User: The target is a bacterial DUF4911 domain-containing protein.

Target sequence: MSYCLYFQAHVKKESVWIVTSILRSCEHLAFDRNIDLPKSIFEFFVPADSVADFISLMDYFAKKELVFNLQQLPNRLLIEDV

Starting antibody Fv, numbered sequentially along the heavy (HC) and light (LC) chains: VH: QVQLQESGPGLVKPSETLSLTCTVSGGSISDRSYNSGWIRQPPGKGLEWIGSIHYSGSALYNPSLKSRVTISVDTSKNQFSLKMNSMTAADTAVYYCARLRNGLGAPVRRGSPGNFDYWGQGTLVTVSS VL: QSALTQPPSVSGAPGQRVAISCTGSSALGGISPPIHWYQQLPRTAPKLLIYGRKNRFSGVPDRFSGSQSGTSASLVITGLQPEDEADYFCQSPSIPDLGFVFGTGTKVTVL

Modelled complex:
Amino acid sequence: MSYCLYFQAHVKKESVWIVTSILRSCEHLAFDRNIDLPKSIFEFFVPADSVADFISLMDYFAKKELVFNLQQLPNRLLIEDV
Amino acid sequence: QVQLQESGPGLVKPSETLSLTCTVSGGSISDRSYNSGWIRQPPGKGLEWIGSIHYSGSALYNPSLKSRVTISVDTSKNQFSLKMNSMTAADTAVYYCARLRNGLGAPVRRGSPGNFDYWGQGTLVTVSS
Amino acid sequence: QSALTQPPSVSGAPGQRVAISCTGSSALGGISPPIHWYQQLPRTAPKLLIYGRKNRFSGVPDRFSGSQSGTSASLVITGLQPEDEADYFCQSPSIPDLGFVFGTGTKVTVL
Repeated sequence: MSYCLYFQAHVKKESVWIVTSILRSCEHLAFDRNIDLPKSIFEFFVPADSVADFISLMDYFAKKELVFNLQQLPNRLLIEDV
Repeated sequence: QVQLQESGPGLVKPSETLSLTCTVSGGSISDRSYNSGWIRQPPGKGLEWIGSIHYSGSALYNPSLKSRVTISVDTSKNQFSLKMNSMTAADTAVYYCARLRNGLGAPVRRGSPGNFDYWGQGTLVTVSS
Repeated sequence: QSALTQPPSVSGAPGQRVAISCTGSSALGGISPPIHWYQQLPRTAPKLLIYGRKNRFSGVPDRFSGSQSGTSASLVITGLQPEDEADYFCQSPSIPDLGFVFGTGTKVTVL
């Protein structure tokens, strides 16, 4: 697989710092980026080997009402060259 | 270099509220990459995290203390503070303020968030009648 | 409630190697947050020593090294010196508590 799997979710604004602290403290779990600052929508690039762990963590955050509407979407990495 | 300094009373009566302030110099409390934290250490014992706050006002607390702890920030004074209600003899400890590296800001070195990189020198708070 | 357990004390002669273990649960499922290490010299505040499992903080001698496998971590001091006599604490983000947890602490004695 040349690319990671791709997800988006809403992260509660007040909780962004704890969500990102945990995600970024874990080796090889995901790359994350805020893609809509006013709406606090994040994108996540998740290595295939880490998807089960990522989903488990995001489900935990959802139970704590820190994250909402986790969706897997088509990977939108960069270049669509023919 | 960032420096932190605790200030407040060294003696508190039982059932009263502790109020401490941490003044930050050589850096900004509003740096998005860092939170501000409080940690305590009873004499001769280990370290206990009390809570942490982002400069936006968003705070996280040790579940065992959450019901009686409030942490706040005053960005205009480059300070953050601790209030702890209903103090008892068991709360006698050295109280430290410290800077917590959060996961915000970029780039973030892998595995680097979640540590306390700079600490104040600590202030002893004794709870005694 | 998360806990990180360390031996109460370890000792060694000058020049020797000592190791301090840190074990416990701050994890959720297969996700184990990194362990950080602090040195507390007598009557002083703790100082960050190792962060992110193995990275030495600024000014820390290379005789200090860290490692981690899952929820088990180790701090190693080689070439032990008298000034290394201190208390050492591990610490980690705790996913279950949505917070931070310190280890029980280890006193290192230089014989």

Model: All structures and binding changes here are computed predictions, not observations.

User: What do HC G105W and LC I31F do?

Model: They are predicted to weaken binding greatly. HC G105 in CDR-H3 only grazes target R24, while LC I31 in CDR-L1 rests against target C26, D53 and L57. The aromatic replacements may crowd these sites, but the variant has no reliable pose to show it.

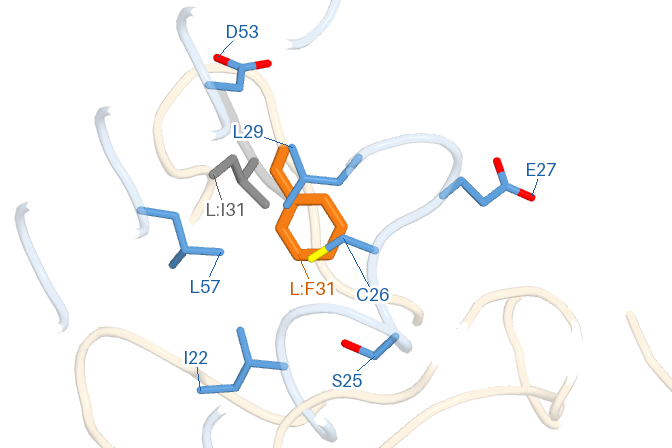
LC I31F on the earlier pose near target C26, D53 and L57, with the old side chain gray, the new orange and the target blue. Dashes in these pictures mark polar contacts in a single prediction; only those that persist from model to model count as bonds in the text.

User: And HC R109K with LC L28W?

Model: This variant scores above the start and becomes the incumbent. LC W28 keeps leucine's contacts with target L57 and Y60 and adds a hydrogen bond to S56. Neither residue at HC 109 holds the target, but neighboring HC R110 gains hydrogen bonds to the backbone of target L23 and A30, so either mutation could contribute.

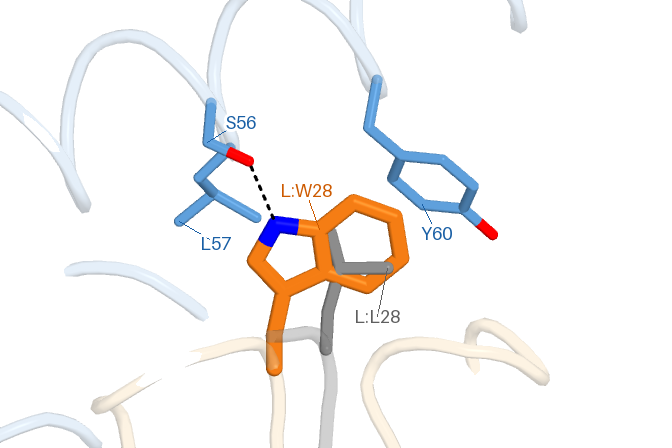
LC L28W beside target S56, L57 and Y60.

User: What about HC R110P and LC W28I?

Model: The pair is predicted to be harmful. Proline touches target E27 but cannot donate arginine's hydrogen bonds to the L23 and A30 backbone. LC I28 retains target Y60 while losing S56 and L57, so both sites give something up.

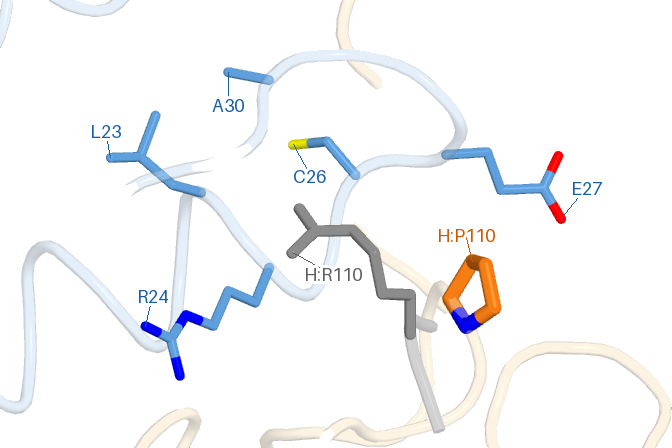
HC R110P near target L23, E27 and A30.

User: LC R53T with LC L98N?

Model: They are predicted to destabilize the complex severely, and no dependable pose emerges. Threonine cannot make the CDR-L2 arginine's salt bridge to target E27. In CDR-L3, polar asparagine probably suits the greasy surface of target Y60, L66 and the K64 stem less than leucine does.

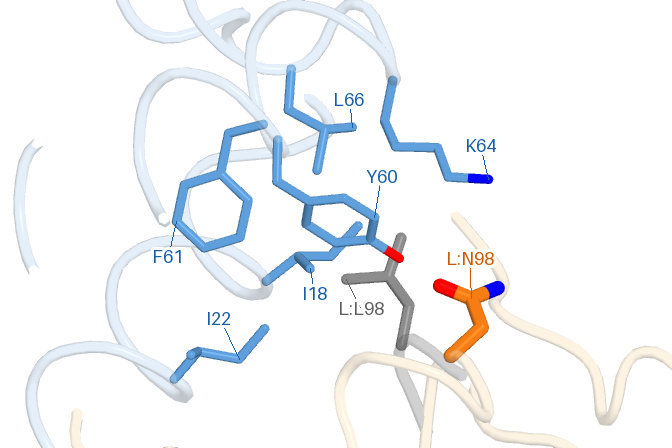
LC L98N on the earlier pose, near target Y60, K64 and L66.

User: How do HC S58V and LC P93T fare?

Model: Predicted binding hardly changes, and the incumbent stays. In CDR-H2, valine trades serine's hydrogen bonds to target W17 and the E14 backbone for packing against E14, suggesting those bonds are dispensable. LC 93 stays marginal, brushing target I22 instead of S25.

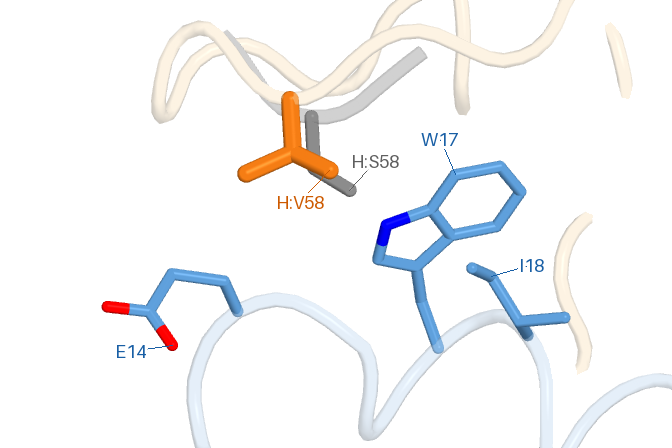
HC S58V beside target E14 and W17.

User: Suppose LC W28L is combined with LC P93L.

Model: That is predicted to strengthen binding, and both are carried forward. LC 28 reverts to leucine, losing target S56 but keeping L57 and Y60. LC L93 now lies against target S21 and I22, and LC F100 meets target W17. This added packing plausibly outweighs the lost hydrogen bonds, including those of HC R110.

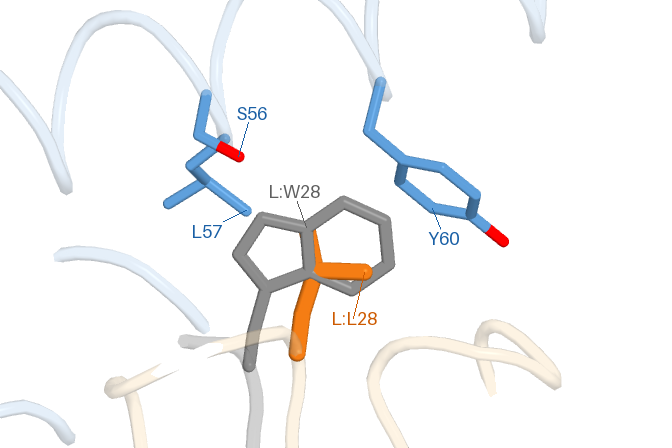
LC W28L beside target S56, L57 and Y60.

User: What happens with HC N35D and HC L100V?

Model: The variant scores far below the incumbent. Aspartate in CDR-H1 still touches target W17, but burying a charge beside that ring is probably costly. The shorter valine no longer reaches W17, and HC S58 and LC F100 lose their hold on it too.

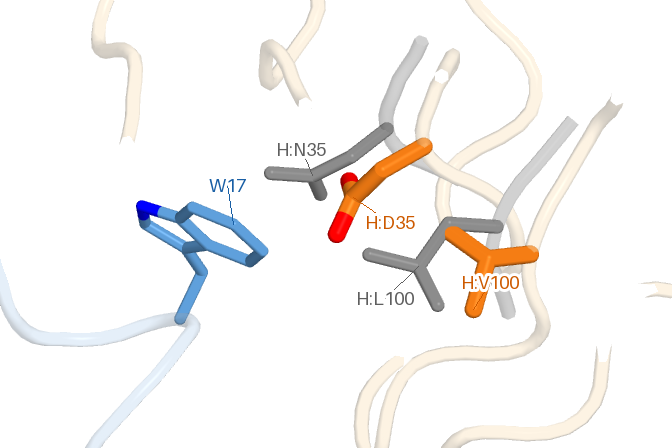
HC N35D and HC L100V around target W17.

User: And HC S52T, HC H54F, LC P34A and LC D97Q?

Model: Together they are predicted to stabilize the complex, giving a new incumbent. HC T52 packs against target W17, which serine only skimmed, and HC F54 offers it a less polar ring than histidine. LC A34 replaces packing against target S25 with hydrogen bonding through its backbone, which has an NH that proline lacks. LC 97 remains peripheral to target Y60. No mutation can be credited alone.

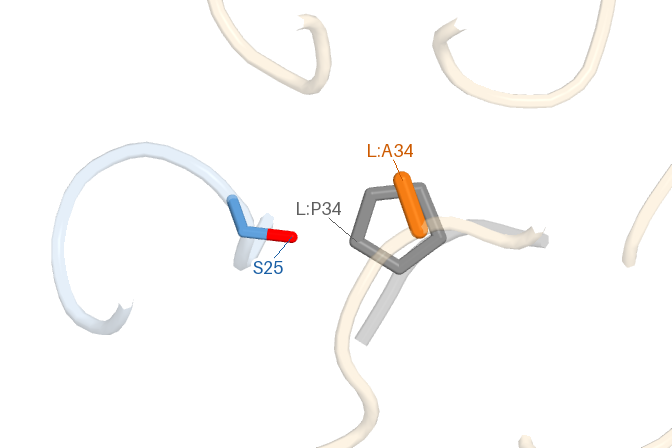
LC P34A beside target S25.

User: What about HC L60D, HC R110Y, LC R53H and LC P96V?

Model: They are predicted to weaken binding. HC D60 largely abandons leucine's hydrophobic contact with target W17 and I18. The incumbent's arginines bond to target backbone, HC R110 again at L23 and A30 and LC R53 at S25, and their replacements do not. LC V96 preserves the backbone hydrogen bond to target Y60.

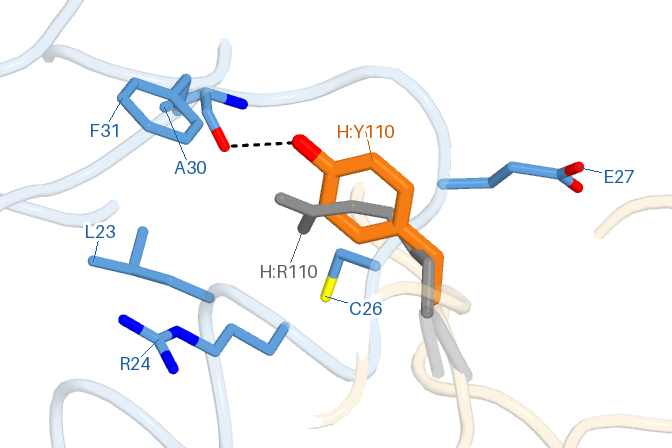
HC R110Y near target L23, R24, C26 and A30.

User: HC P113K, LC I95L, LC L98F and LC F100D?

Model: This set is predicted to be very harmful. LC F98 extends its contacts to target I18 and I22, but LC L95 stops packing against target L57 and Y60, and LC D100 leaves W17. HC K113 gives up proline's fit against target S21 and R24, and may be repelled by the latter.

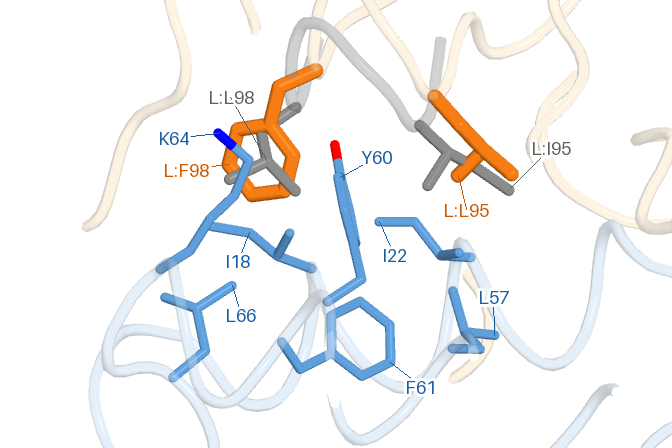
LC L98F and LC I95L among target I18, I22, L57 and Y60.

User: How about LC I31V and LC S32T?

Model: They are predicted to be harmless, without displacing the incumbent. Valine, branched and hydrophobic like isoleucine, keeps target C26, D53 and L57 and adds L29. LC 32 only brushes the target around S25 and C26 either way.

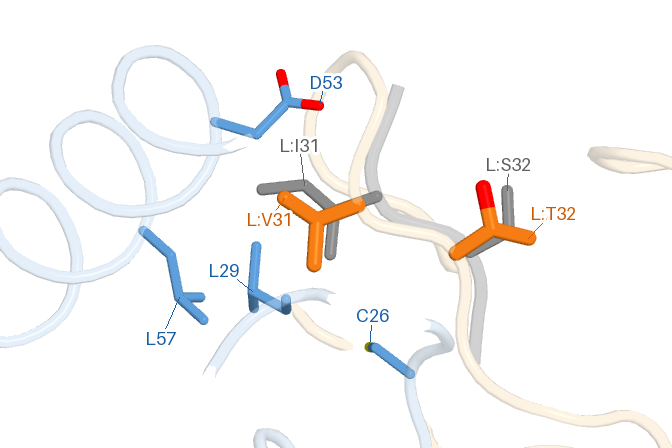
LC I31V and LC S32T near target C26, L29, D53 and L57.

User: And HC L100W with HC R110Y?

Model: The variant scores level with the incumbent. Tryptophan lies against target W17 and S21, where leucine now makes only glancing contact. However, tyrosine loses arginine's hydrogen bonds, LC F100 leaves target W17 and LC L93 leaves I22. Gains and losses may cancel.

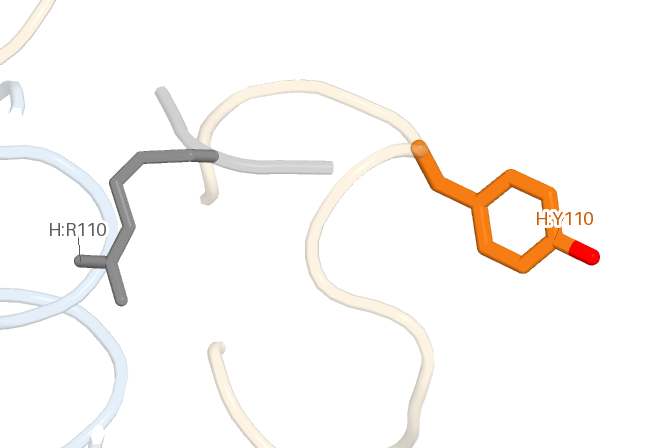
HC R110Y, with the old binder laid onto the new pose and no target residue close enough to draw.

User: What do HC S58E and HC V108Q do?

Model: They leave predicted binding about the same. Glutamate still touches target E14 but drops serine's hydrogen bond, and glutamine loses valine's contact with target R24. Neither interaction appears essential.

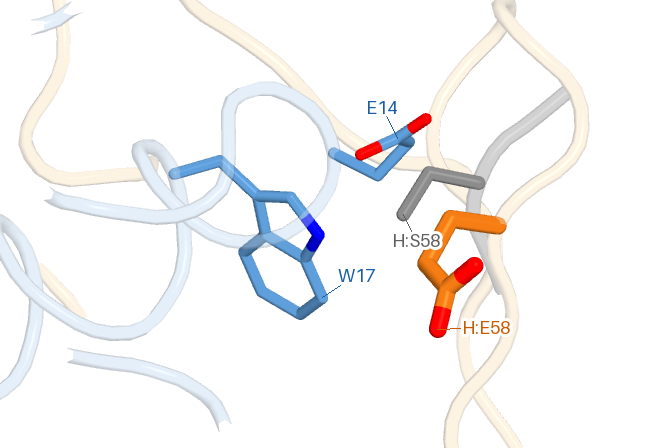
HC S58E beside target E14 and W17.

User: LC A34I with LC I95Y?

Model: These are predicted to weaken binding sharply, leaving no trustworthy pose. In the incumbent, LC A34 sits close to target S25, and LC I95 nestles among target I22, L57 and Y60. Either site may lack room for more bulk.

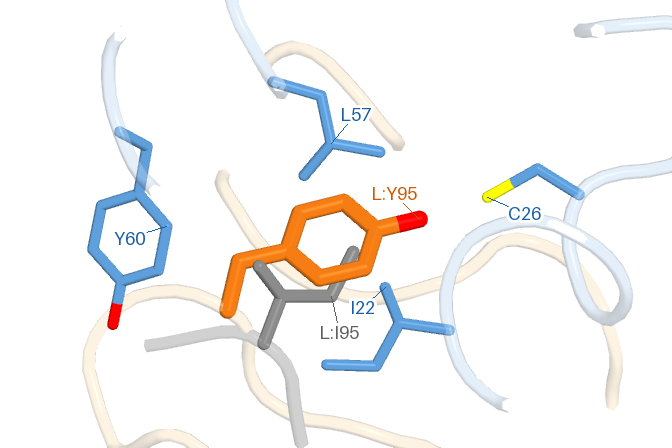
LC I95Y among target I22, C26, L57 and Y60.

User: What about HC N35Y, HC N102Y, HC R110W and LC I95V?

Model: The variant scores well below the incumbent. HC Y35 keeps target W17, HC Y102 engages W17 and T20, and HC W110 swaps backbone hydrogen bonds for packing against target E27 and H28. But LC V95 loses target I22 and L57, while HC S58 and G103 lose hydrogen bonds to target E14 and S21, respectively. The large rings may push the loops out of place.

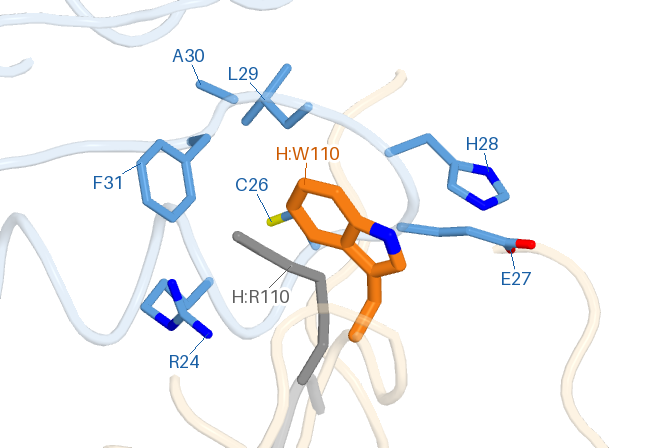
HC R110W near target E27, H28 and A30.

User: And HC L104V with HC R110S?

Model: Their predicted effect is neutral. Valine keeps target W17 and exchanges packing against T20 for a hydrogen bond from its own backbone. Serine loses arginine's bonds, but new CDR-H3 contacts with target W17, R24 and F31 may compensate.

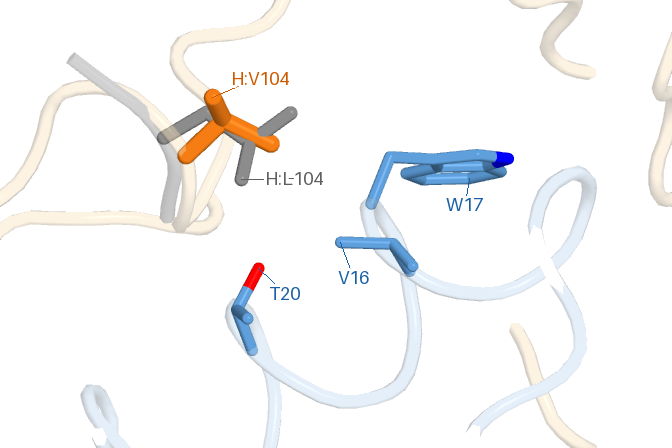
HC L104V beside target V16, W17 and T20.

User: Which design is best overall?

Model: The incumbent, which carries HC S52T, H54F and R109K with LC P34A, P93L and D97Q. It is predicted to bind far more strongly than the start, with a confidently modelled interface.

Final sequence: VH: QVQLQESGPGLVKPSETLSLTCTVSGGSISDRSYNSGWIRQPPGKGLEWIGTIFYSGSALYNPSLKSRVTISVDTSKNQFSLKMNSMTAADTAVYYCARLRNGLGAPVKRGSPGNFDYWGQGTLVTVSS VL: QSALTQPPSVSGAPGQRVAISCTGSSALGGISPAIHWYQQLPRTAPKLLIYGRKNRFSGVPDRFSGSQSGTSASLVITGLQPEDEADYFCQSLSIPQLGFVFGTGTKVTVL

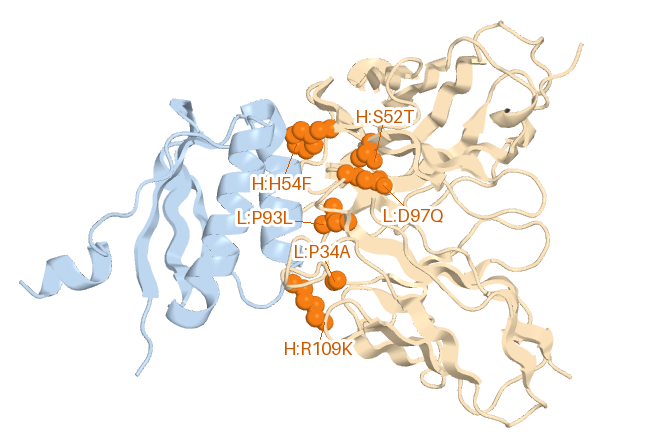
The final complex, with the target pale blue, the binder pale orange and side chains that differ from the start as orange spheres.

User: What does this target want from a binder?

Model: The predictions favor uncharged, mostly hydrophobic side chains around target W17: HC N35, T52, F54, L60 and L104, plus LC F100. They also favor aliphatic residues at LC 28, 31, 93, 95 and 98 over the helical surface of target I22, L57 and Y60. Around target S21 to S25, they favor compact residues, with HC P113 packing and HC G103, HC G111 and LC A34 making backbone hydrogen bonds, supported by LC R53. HC 58 and 110 tolerate some substitution.

Since mutations always come in groups, the cautions are inferences: avoid aspartate near target W17, extra bulk at LC 31 or 34, a polar residue at LC 98, and replacing LC I95.